Side-chain chemistry of an antibody Fv against a phage tail assembly chaperone

How does an antibody grip a surface that mixes small polar groups with exposed hydrocarbon? This site, on a tail assembly chaperone from an uncultured Caudovirales phage, spans strands and a helix, and any polar group buried there needs a partner to replace water. All structures and binding changes here were computed, and none was observed experimentally.

Target: MITWKITQCDRLTADGFITTAHWTATAVDENYVASIYSTCSFAEGVLSIPYDEVTEQDVLNWCWASGVDKDTTESALAAQIELQKNPVQATGVPWSN

Starting Fv: VH: EVQLVESGGGLVQPGGSLRLSCAASEFTFSSYYMSWVRQAPGKGLEWVSVIDYDGTTYYADSVKGRFTISRDNSKNTLYLQMNSLRAEDTGVYYCARSYSSPLDYWGQGTLVTVSS VL: DIQMTQSPSSLSASVGDRVTITCQASQDVLKYLNWYQQKPGKAPKLLIFDANKLQTGVPSRFSASGSGTDFTFTISSLQPEDIATYYCHQSFSVYQTFGQGTRLEIK

Predicted structure:
Amino acid sequence: MITWKITQCDRLTADGFITTAHWTATAVDENYVASIYSTCSFAEGVLSIPYDEVTEQDVLNWCWASGVDKDTTESALAAQIELQKNPVQATGVPWSN
Amino acid sequence: EVQLVESGGGLVQPGGSLRLSCAASEFTFSSYYMSWVRQAPGKGLEWVSVIDYDGTTYYADSVKGRFTISRDNSKNTLYLQMNSLRAEDTGVYYCARSYSSPLDYWGQGTLVTVSS
Amino acid sequence: DIQMTQSPSSLSASVGDRVTITCQASQDVLKYLNWYQQKPGKAPKLLIFDANKLQTGVPSRFSASGSGTDFTFTISSLQPEDIATYYCHQSFSVYQTFGQGTRLEIK
């Protein structure tokens, strides 16, 4: 399961326009975790929703429409989980349990 | 201007402990991810740990279980508690911050030497 | 871990030369590939982030390209002050990794 979150919005104080959204995407499978954090910037424009009325889902939708590739990001996180489950390198000695 | 100042490095015997500090100023510390990155003498950079602004932590396999990253946002300070130190932990320890995911500002580092 | 392999490990070039360094990731890191410069005795400095974007204050002779697993860093005309070790860094994962570094010297 992959959980997306908006962790911070940077805004213009004059009108509340969100200039940058900070986001995370986290995949969890049992005790395996893959996570990424980054930002999405928005070009200046006319406010369509007052700042006080913006929801987390609104900002996520704006990020996904503005260059954050949801499907590719989720596929890469899943690949990292798979590498944790099936590593290509390991450390140990053959004579221990 | 952004400032990150590490302290707490020194000489320690194998099996010993040290606590590193990184004092941050001139930015909103609580809004940034913070990382420790180390560099053994004459070697490359090795990521050690990162902490998000909520206190969620991630560690390199080489230090997991021995090192603990923490932050005190009221003091604008990042910490690294290093236990069970080994010779291979010797190096310069940098603190670094990230606004998105690149490490955009680095401290000048503090030297840790683990030697008999 | 996502392995990062840089080539070459070291190189020597003349002032004015075009210098190219490559970085290969063991799995897709999308655009989350960054380049750092470390001068002798100094902390690393971010030069390029998100595969190809110059950090503020970085001269335009530095550039980079690539996505996915194959990335290239270029100095278009080498200057004497560019003597340093250069590192690539994937930040796709919170479990970050660096390439082993490329030491650049002036002939």

H: and L: mark the binder's heavy and light chains, each numbered sequentially, and unprefixed residues belong to the target. The baseline is the best design so far, initially the starting Fv.

Design 1. H:Y99L/H:S101R changed CDR-H3, where H:Tyr99 hydrogen-bonded to Asp10 and packed on His22, also making a backbone hydrogen bond there, while H:Ser101 grazed Tyr37. With these mutations, the prediction left the baseline by far the better binder. No reliable pose emerged. Leucine cannot replace the tyrosine's side-chain hydrogen bond, though the arginine may also have contributed.

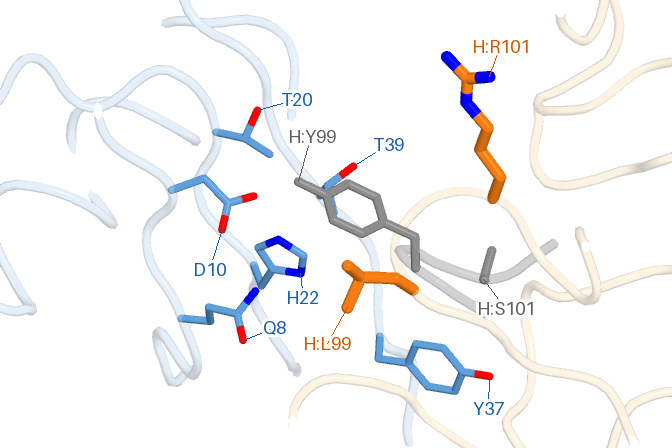
H:Y99L/H:S101R laid onto the earlier pose near Asp10, His22 and Tyr37, with old side chains gray, new ones orange and target residues blue. Dashes in these pictures mark polar contacts in a single prediction; some don't hold up in repeat predictions, and the text doesn't count them.

Design 2. H:Y53W/H:S100R replaced a CDR-H2 tyrosine resting on Thr7 and a CDR-H3 serine against Thr39. The computed outcome was strongly negative for binding. The Fv could not be placed with confidence. Both side chains grew, so crowding at either position was plausible.

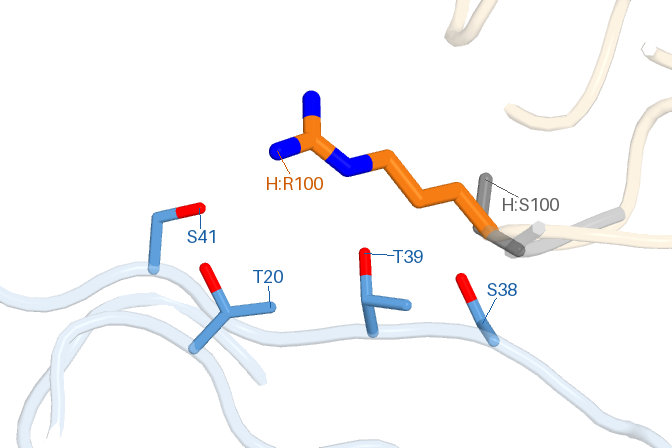
H:S100R near Ser38 and Thr39.

Design 3. H:Y33F/H:S101Q altered two neighbours of Tyr37: H:Tyr33 in CDR-H1 packed against it, and H:Ser101 just reached it. Engineered into the baseline, the pair loosened predicted binding. The pose was uncertain, so the missing hydroxyl and the longer glutamine were both suspects.

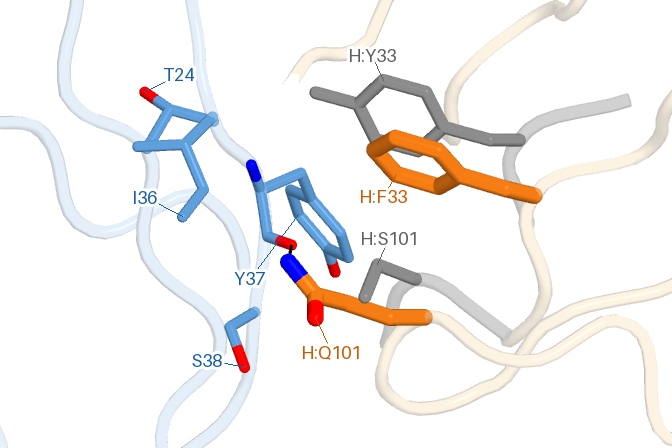
H:Y33F/H:S101Q around Ile36, Tyr37 and Ser38.

Design 4. H:Y58R/L:L30H exchanged a CDR-H2 tyrosine that brushed Ser35 and a CDR-L1 leucine lying on helical Thr72. The baseline was expected to bind much better than this design, which had no dependable pose. Added polarity at either contact might have made shedding water more costly.

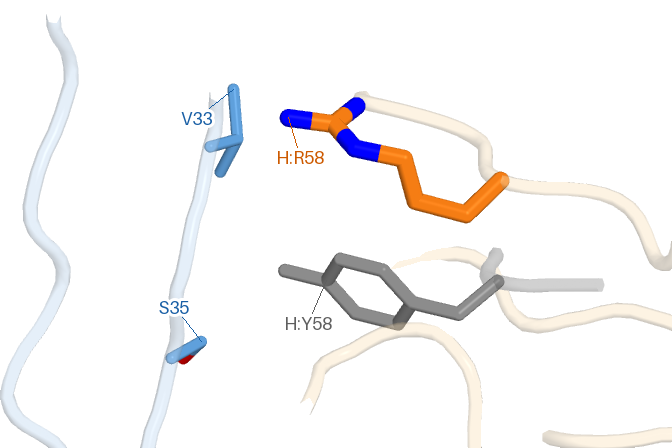
H:Y58R near Val33 and Ser35.

Design 5. H:Y58I/L:V94T again changed the tyrosine beside Ser35, along with L:Val94 in CDR-L3, which packed on Ser35 and shared a backbone-to-backbone hydrogen bond with it. Against the baseline, the computed result was negative, and the binding mode was unresolved. Threonine keeps valine's shape but adds a hydroxyl, whose effect could not be separated from losing the ring at H:58.

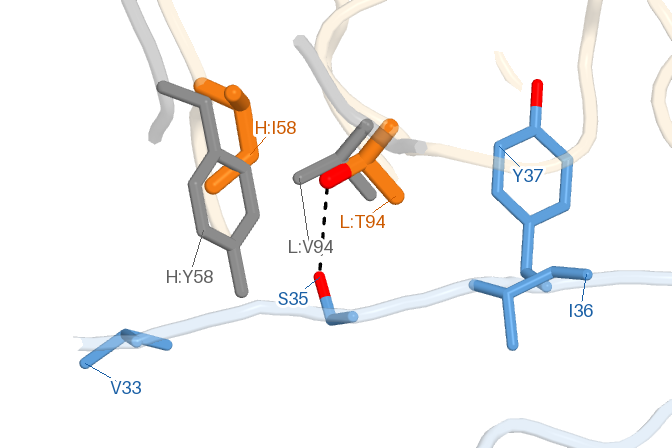
H:Y58I/L:V94T beside Ser35 and Ile36.

Design 6. L:Y95F removed the hydroxyl from a CDR-L3 tyrosine in light contact with Val33 and Gln80. The mutation tightened predicted binding and became part of the baseline. Phenylalanine made the same marginal contacts, so they did not explain the gain. Perhaps the hydroxyl had been giving up water without finding a good partner.

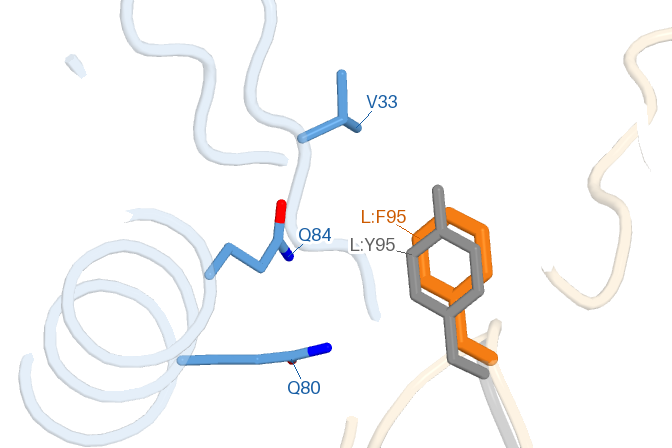
L:Y95F near Val33, Gln80 and Gln84.

Design 7. H:Y33F, now alone, trimmed the hydroxyl from the ring packed on Tyr37. In the model, the baseline remained the better binder. Phenylalanine still packed there, but a hydrogen bond from H:Ser100 to Thr39 disappeared. The hydroxyl may have helped position CDR-H3 indirectly.

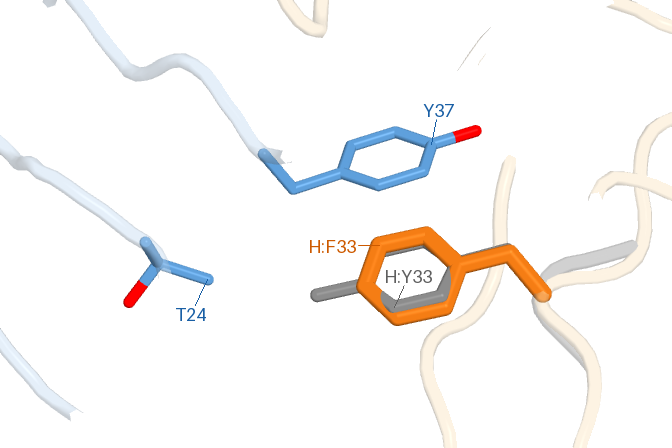
H:Y33F beside Thr24 and Tyr37.

Design 8. H:Y33L/L:V94S replaced that same ring and the valine, which in this baseline lay along Ser35, Ile36 and Tyr37 and kept its backbone bond to Ser35. The computed effect on binding was sharply negative, with no trustworthy pose. Both replacements were smaller, probably leaving the strand less well covered.

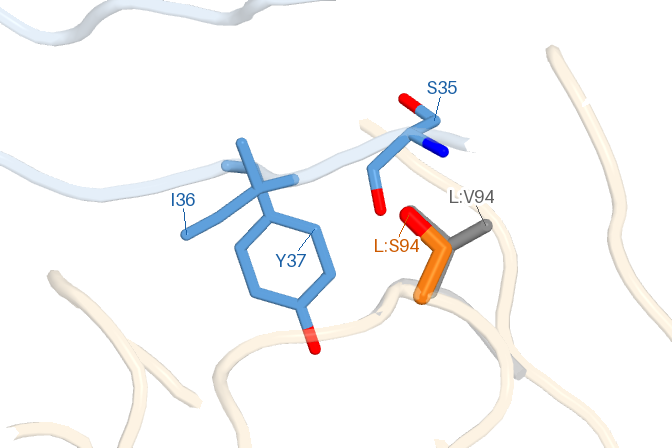
L:V94S alongside Ser35, Ile36 and Tyr37.

Design 9. L:D28G removed a CDR-L1 aspartate that only skimmed Ala76. Introduced into the baseline, it weakened predicted binding. Glycine made no persistent target contact. So faint a contact hardly explained the loss, and glycine may instead have made the loop more flexible.

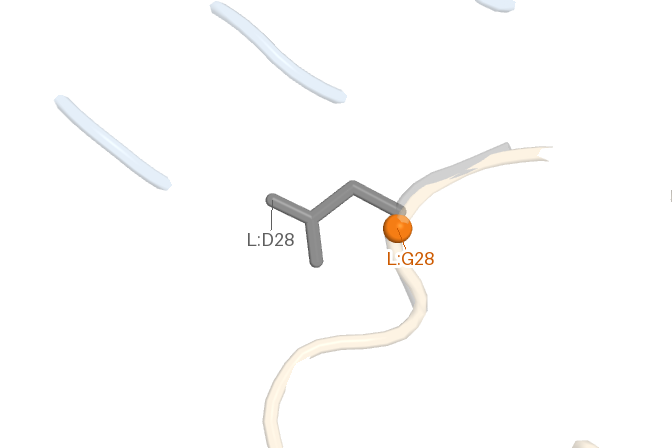
L:D28G, with no target residue close enough to be drawn.

Design 10. H:S31A took the hydroxyl off a CDR-H1 serine at the fringe of Gln8. This design was predicted to roughly match the baseline, and the mutation was not kept. Alanine still grazed Gln8, suggesting the hydroxyl mattered little. New packing of L:Ile2 and L:Phe92 on Gln80 brought no clear benefit.

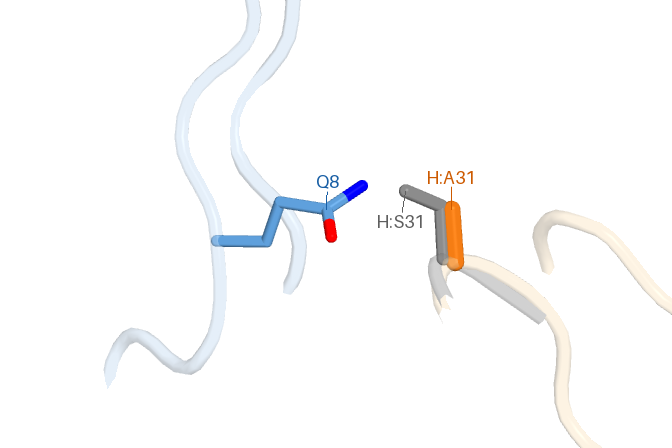
H:S31A near Gln8.

Design 11. H:Y99L/L:V94S replaced the tyrosine that packed on and hydrogen-bonded to both Asp10 and His22, plus the valine lying along Ser35 to Tyr37. The calculation came out heavily negative for binding and gave no convincing pose. Each mutation had already appeared in another badly ranked pair, but neither was isolated.

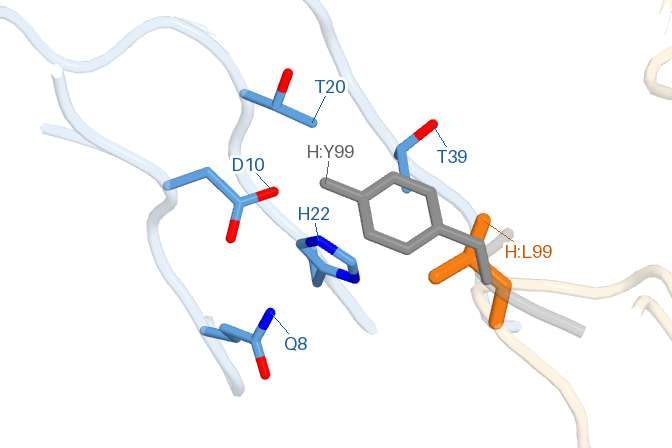
H:Y99L near Gln8, Asp10 and His22.

Design 12. H:Y53R/H:S101N changed H:Tyr53, which packed on Thr7 and Gln8 and hydrogen-bonded to His22, and H:Ser101, now packed on Tyr37. Together they tightened predicted binding greatly, and both entered the baseline. H:Arg53 hydrogen-bonded to Thr7, Gln8 and His22 while still packing on Gln8, and H:Asn101 bonded to the Tyr37 backbone. H:Tyr99 gained a hydrogen bond to Gln8 but lost one to His22, and the bonds from H:Ser98 to Tyr37 and H:Ser100 to Thr39 also went. Arginine's several donors probably suited this polar patch, and asparagine seemed the right length to reach the backbone, but the credit could not be divided.

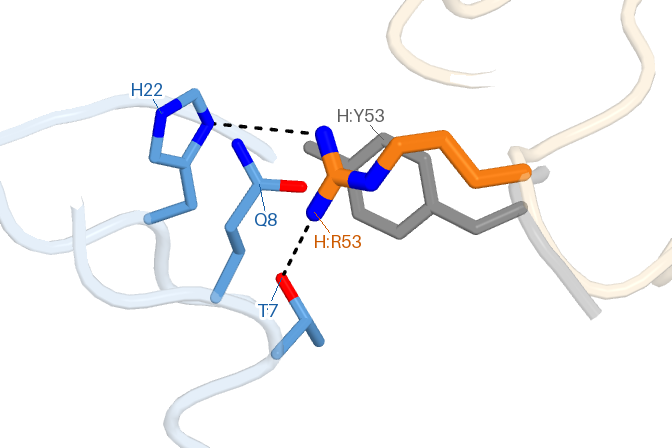
H:Y53R among Thr7, Gln8 and His22.

Design 13. H:S98T added a methyl group to a CDR-H3 serine that now only brushed Tyr37. The prediction put the baseline far ahead. Threonine packed on Tyr37 and H:Ser100 gained hydrogen bonds to Ser38 and Thr39, but H:Tyr99 lost its bond to Gln8 and L:Val94 its packing on Tyr37. The branch may have shifted the loop at the expense of more valuable contacts.

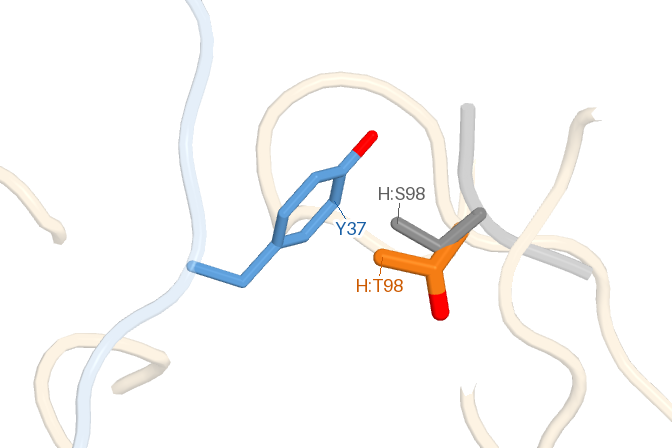
H:S98T beside Tyr37.

Design 14. L:S93V replaced the CDR-L3 serine hydrogen-bonded to Gln80. Computed against the baseline, the outcome was strongly negative for binding. Valine packed on Gln80 and H:Ser98 gained packing on Tyr37, but the hydrogen bond was gone. The glutamine amide probably needed a polar partner.

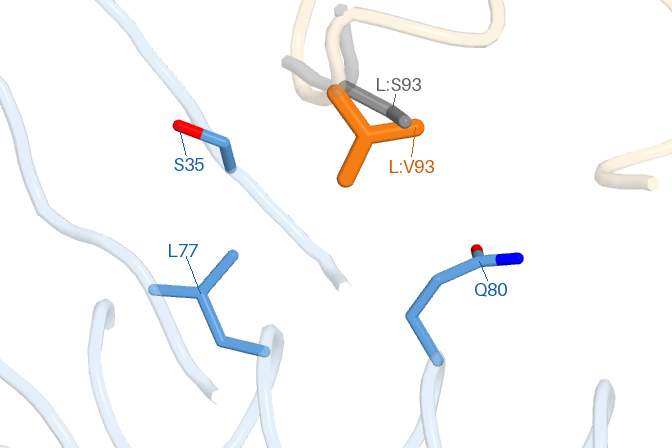
L:S93V near Leu77 and Gln80.

Design 15. H:S100M lengthened the serine sitting against Thr39. Built into the baseline, it loosened predicted binding considerably, and no credible pose was found. Together with the arginine in design 2, this suggested little room for a long side chain.

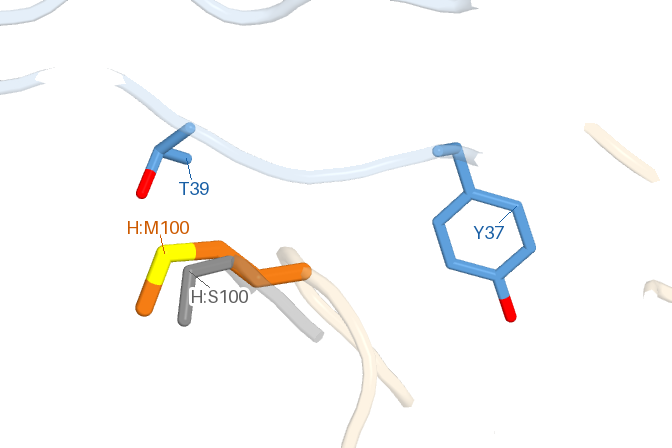
H:S100M near Tyr37 and Thr39.

Design 16. L:F95I swapped out the ring that lightly touched Val33, Gln80 and Gln84. The baseline was expected to stay the better binder. Isoleucine held no lasting target contact, although L:Leu30 gained packing on Thr73, L:Phe92 packed on Gln80 and L:Gln96 hydrogen-bonded to Tyr37. Since phenylalanine outranked both tyrosine and isoleucine, the position seemed to favor a nonpolar ring with enough reach.

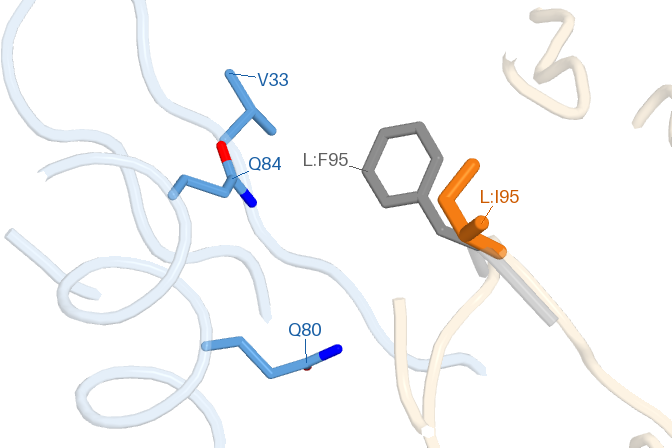
L:F95I near Val33, Gln80 and Gln84.

Design 17. H:Y99F removed only the hydroxyl from the tyrosine that hydrogen-bonded to Gln8 and Asp10 and packed on His22. The computed result was severely negative for binding. The ring stayed on His22, but both bonds vanished and H:Arg53 stopped packing on Gln8. A bond from H:Ser98 to Tyr37 and packing of L:Leu30 on Thr73 did not compensate. Unlike the hydroxyl at L:95, this one had good partners, which likely explained the opposite outcome.

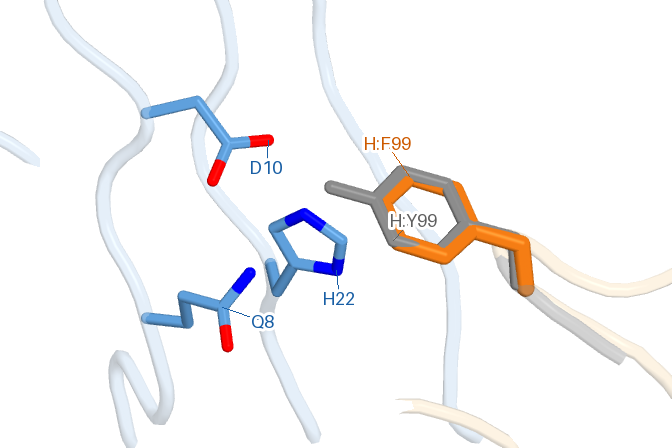
H:Y99F near Gln8, Asp10 and His22.

Design 18. L:Y32N replaced the CDR-L1 ring lying over Ile36 and Ser38. Placed in the baseline, the mutation weakened predicted binding by a wide margin and left the pose in doubt. A short polar amide probably could not cover Ile36 as the ring had.

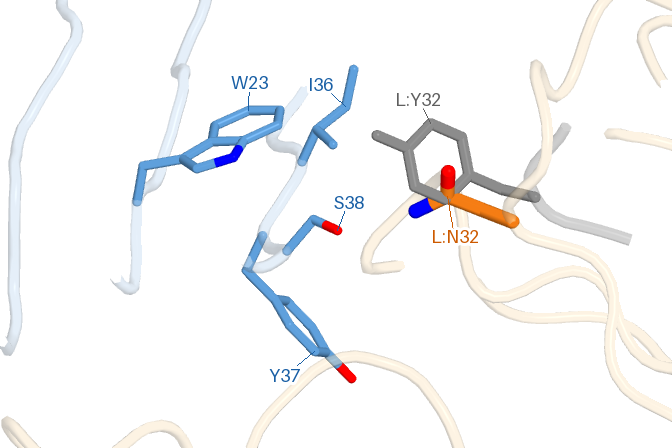
L:Y32N near Ile36 and Ser38.

The best overall was design 12, carrying H:Y53R/H:S101N/L:Y95F. It was predicted to bind far better than the starting Fv, with a confidently modelled interface.

Final Fv: VH: EVQLVESGGGLVQPGGSLRLSCAASEFTFSSYYMSWVRQAPGKGLEWVSVIDRDGTTYYADSVKGRFTISRDNSKNTLYLQMNSLRAEDTGVYYCARSYSNPLDYWGQGTLVTVSS VL: DIQMTQSPSSLSASVGDRVTITCQASQDVLKYLNWYQQKPGKAPKLLIFDANKLQTGVPSRFSASGSGTDFTFTISSLQPEDIATYYCHQSFSVFQTFGQGTRLEIK

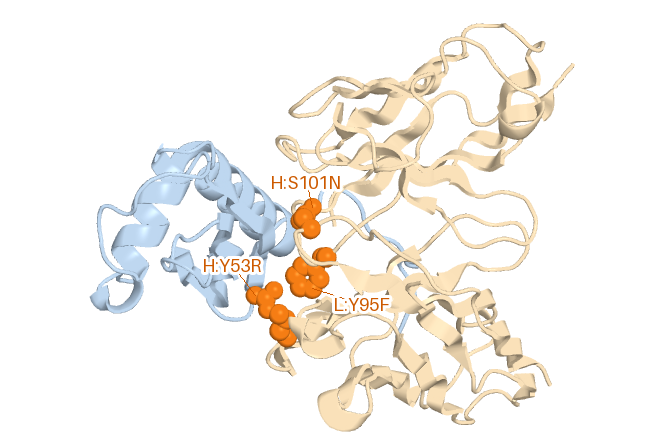
The final complex, with the target pale blue, the binder pale orange and side chains that differ from the start as orange spheres.

Against the polar patch of Thr7, Gln8, Asp10 and His22, the predictions favored hydrogen bonding: tyrosine with its hydroxyl at H:99, and arginine at H:53, tested only together with the asparagine at H:101 that reached the Tyr37 backbone. Along Ser35 to Thr39, they favored tyrosines at H:33 and L:32 and small serines at H:98 and H:100. L:Val94 supplied packing and a backbone bond there, though it was never changed alone.

Toward the helix, the predictions favored serine at L:93 for Gln80 and phenylalanine at L:95. L:Leu30 on Thr72 and L:Phe92 on Ile36, Ala76 and Leu77 provided nonpolar packing, and L:Gln27 bonded to the Ala76 backbone, but none was tested individually. The changes to avoid, by these predictions, were removing hydroxyls that had partners, shrinking the contact rings, enlarging H:98 or H:100, and putting glycine at L:28.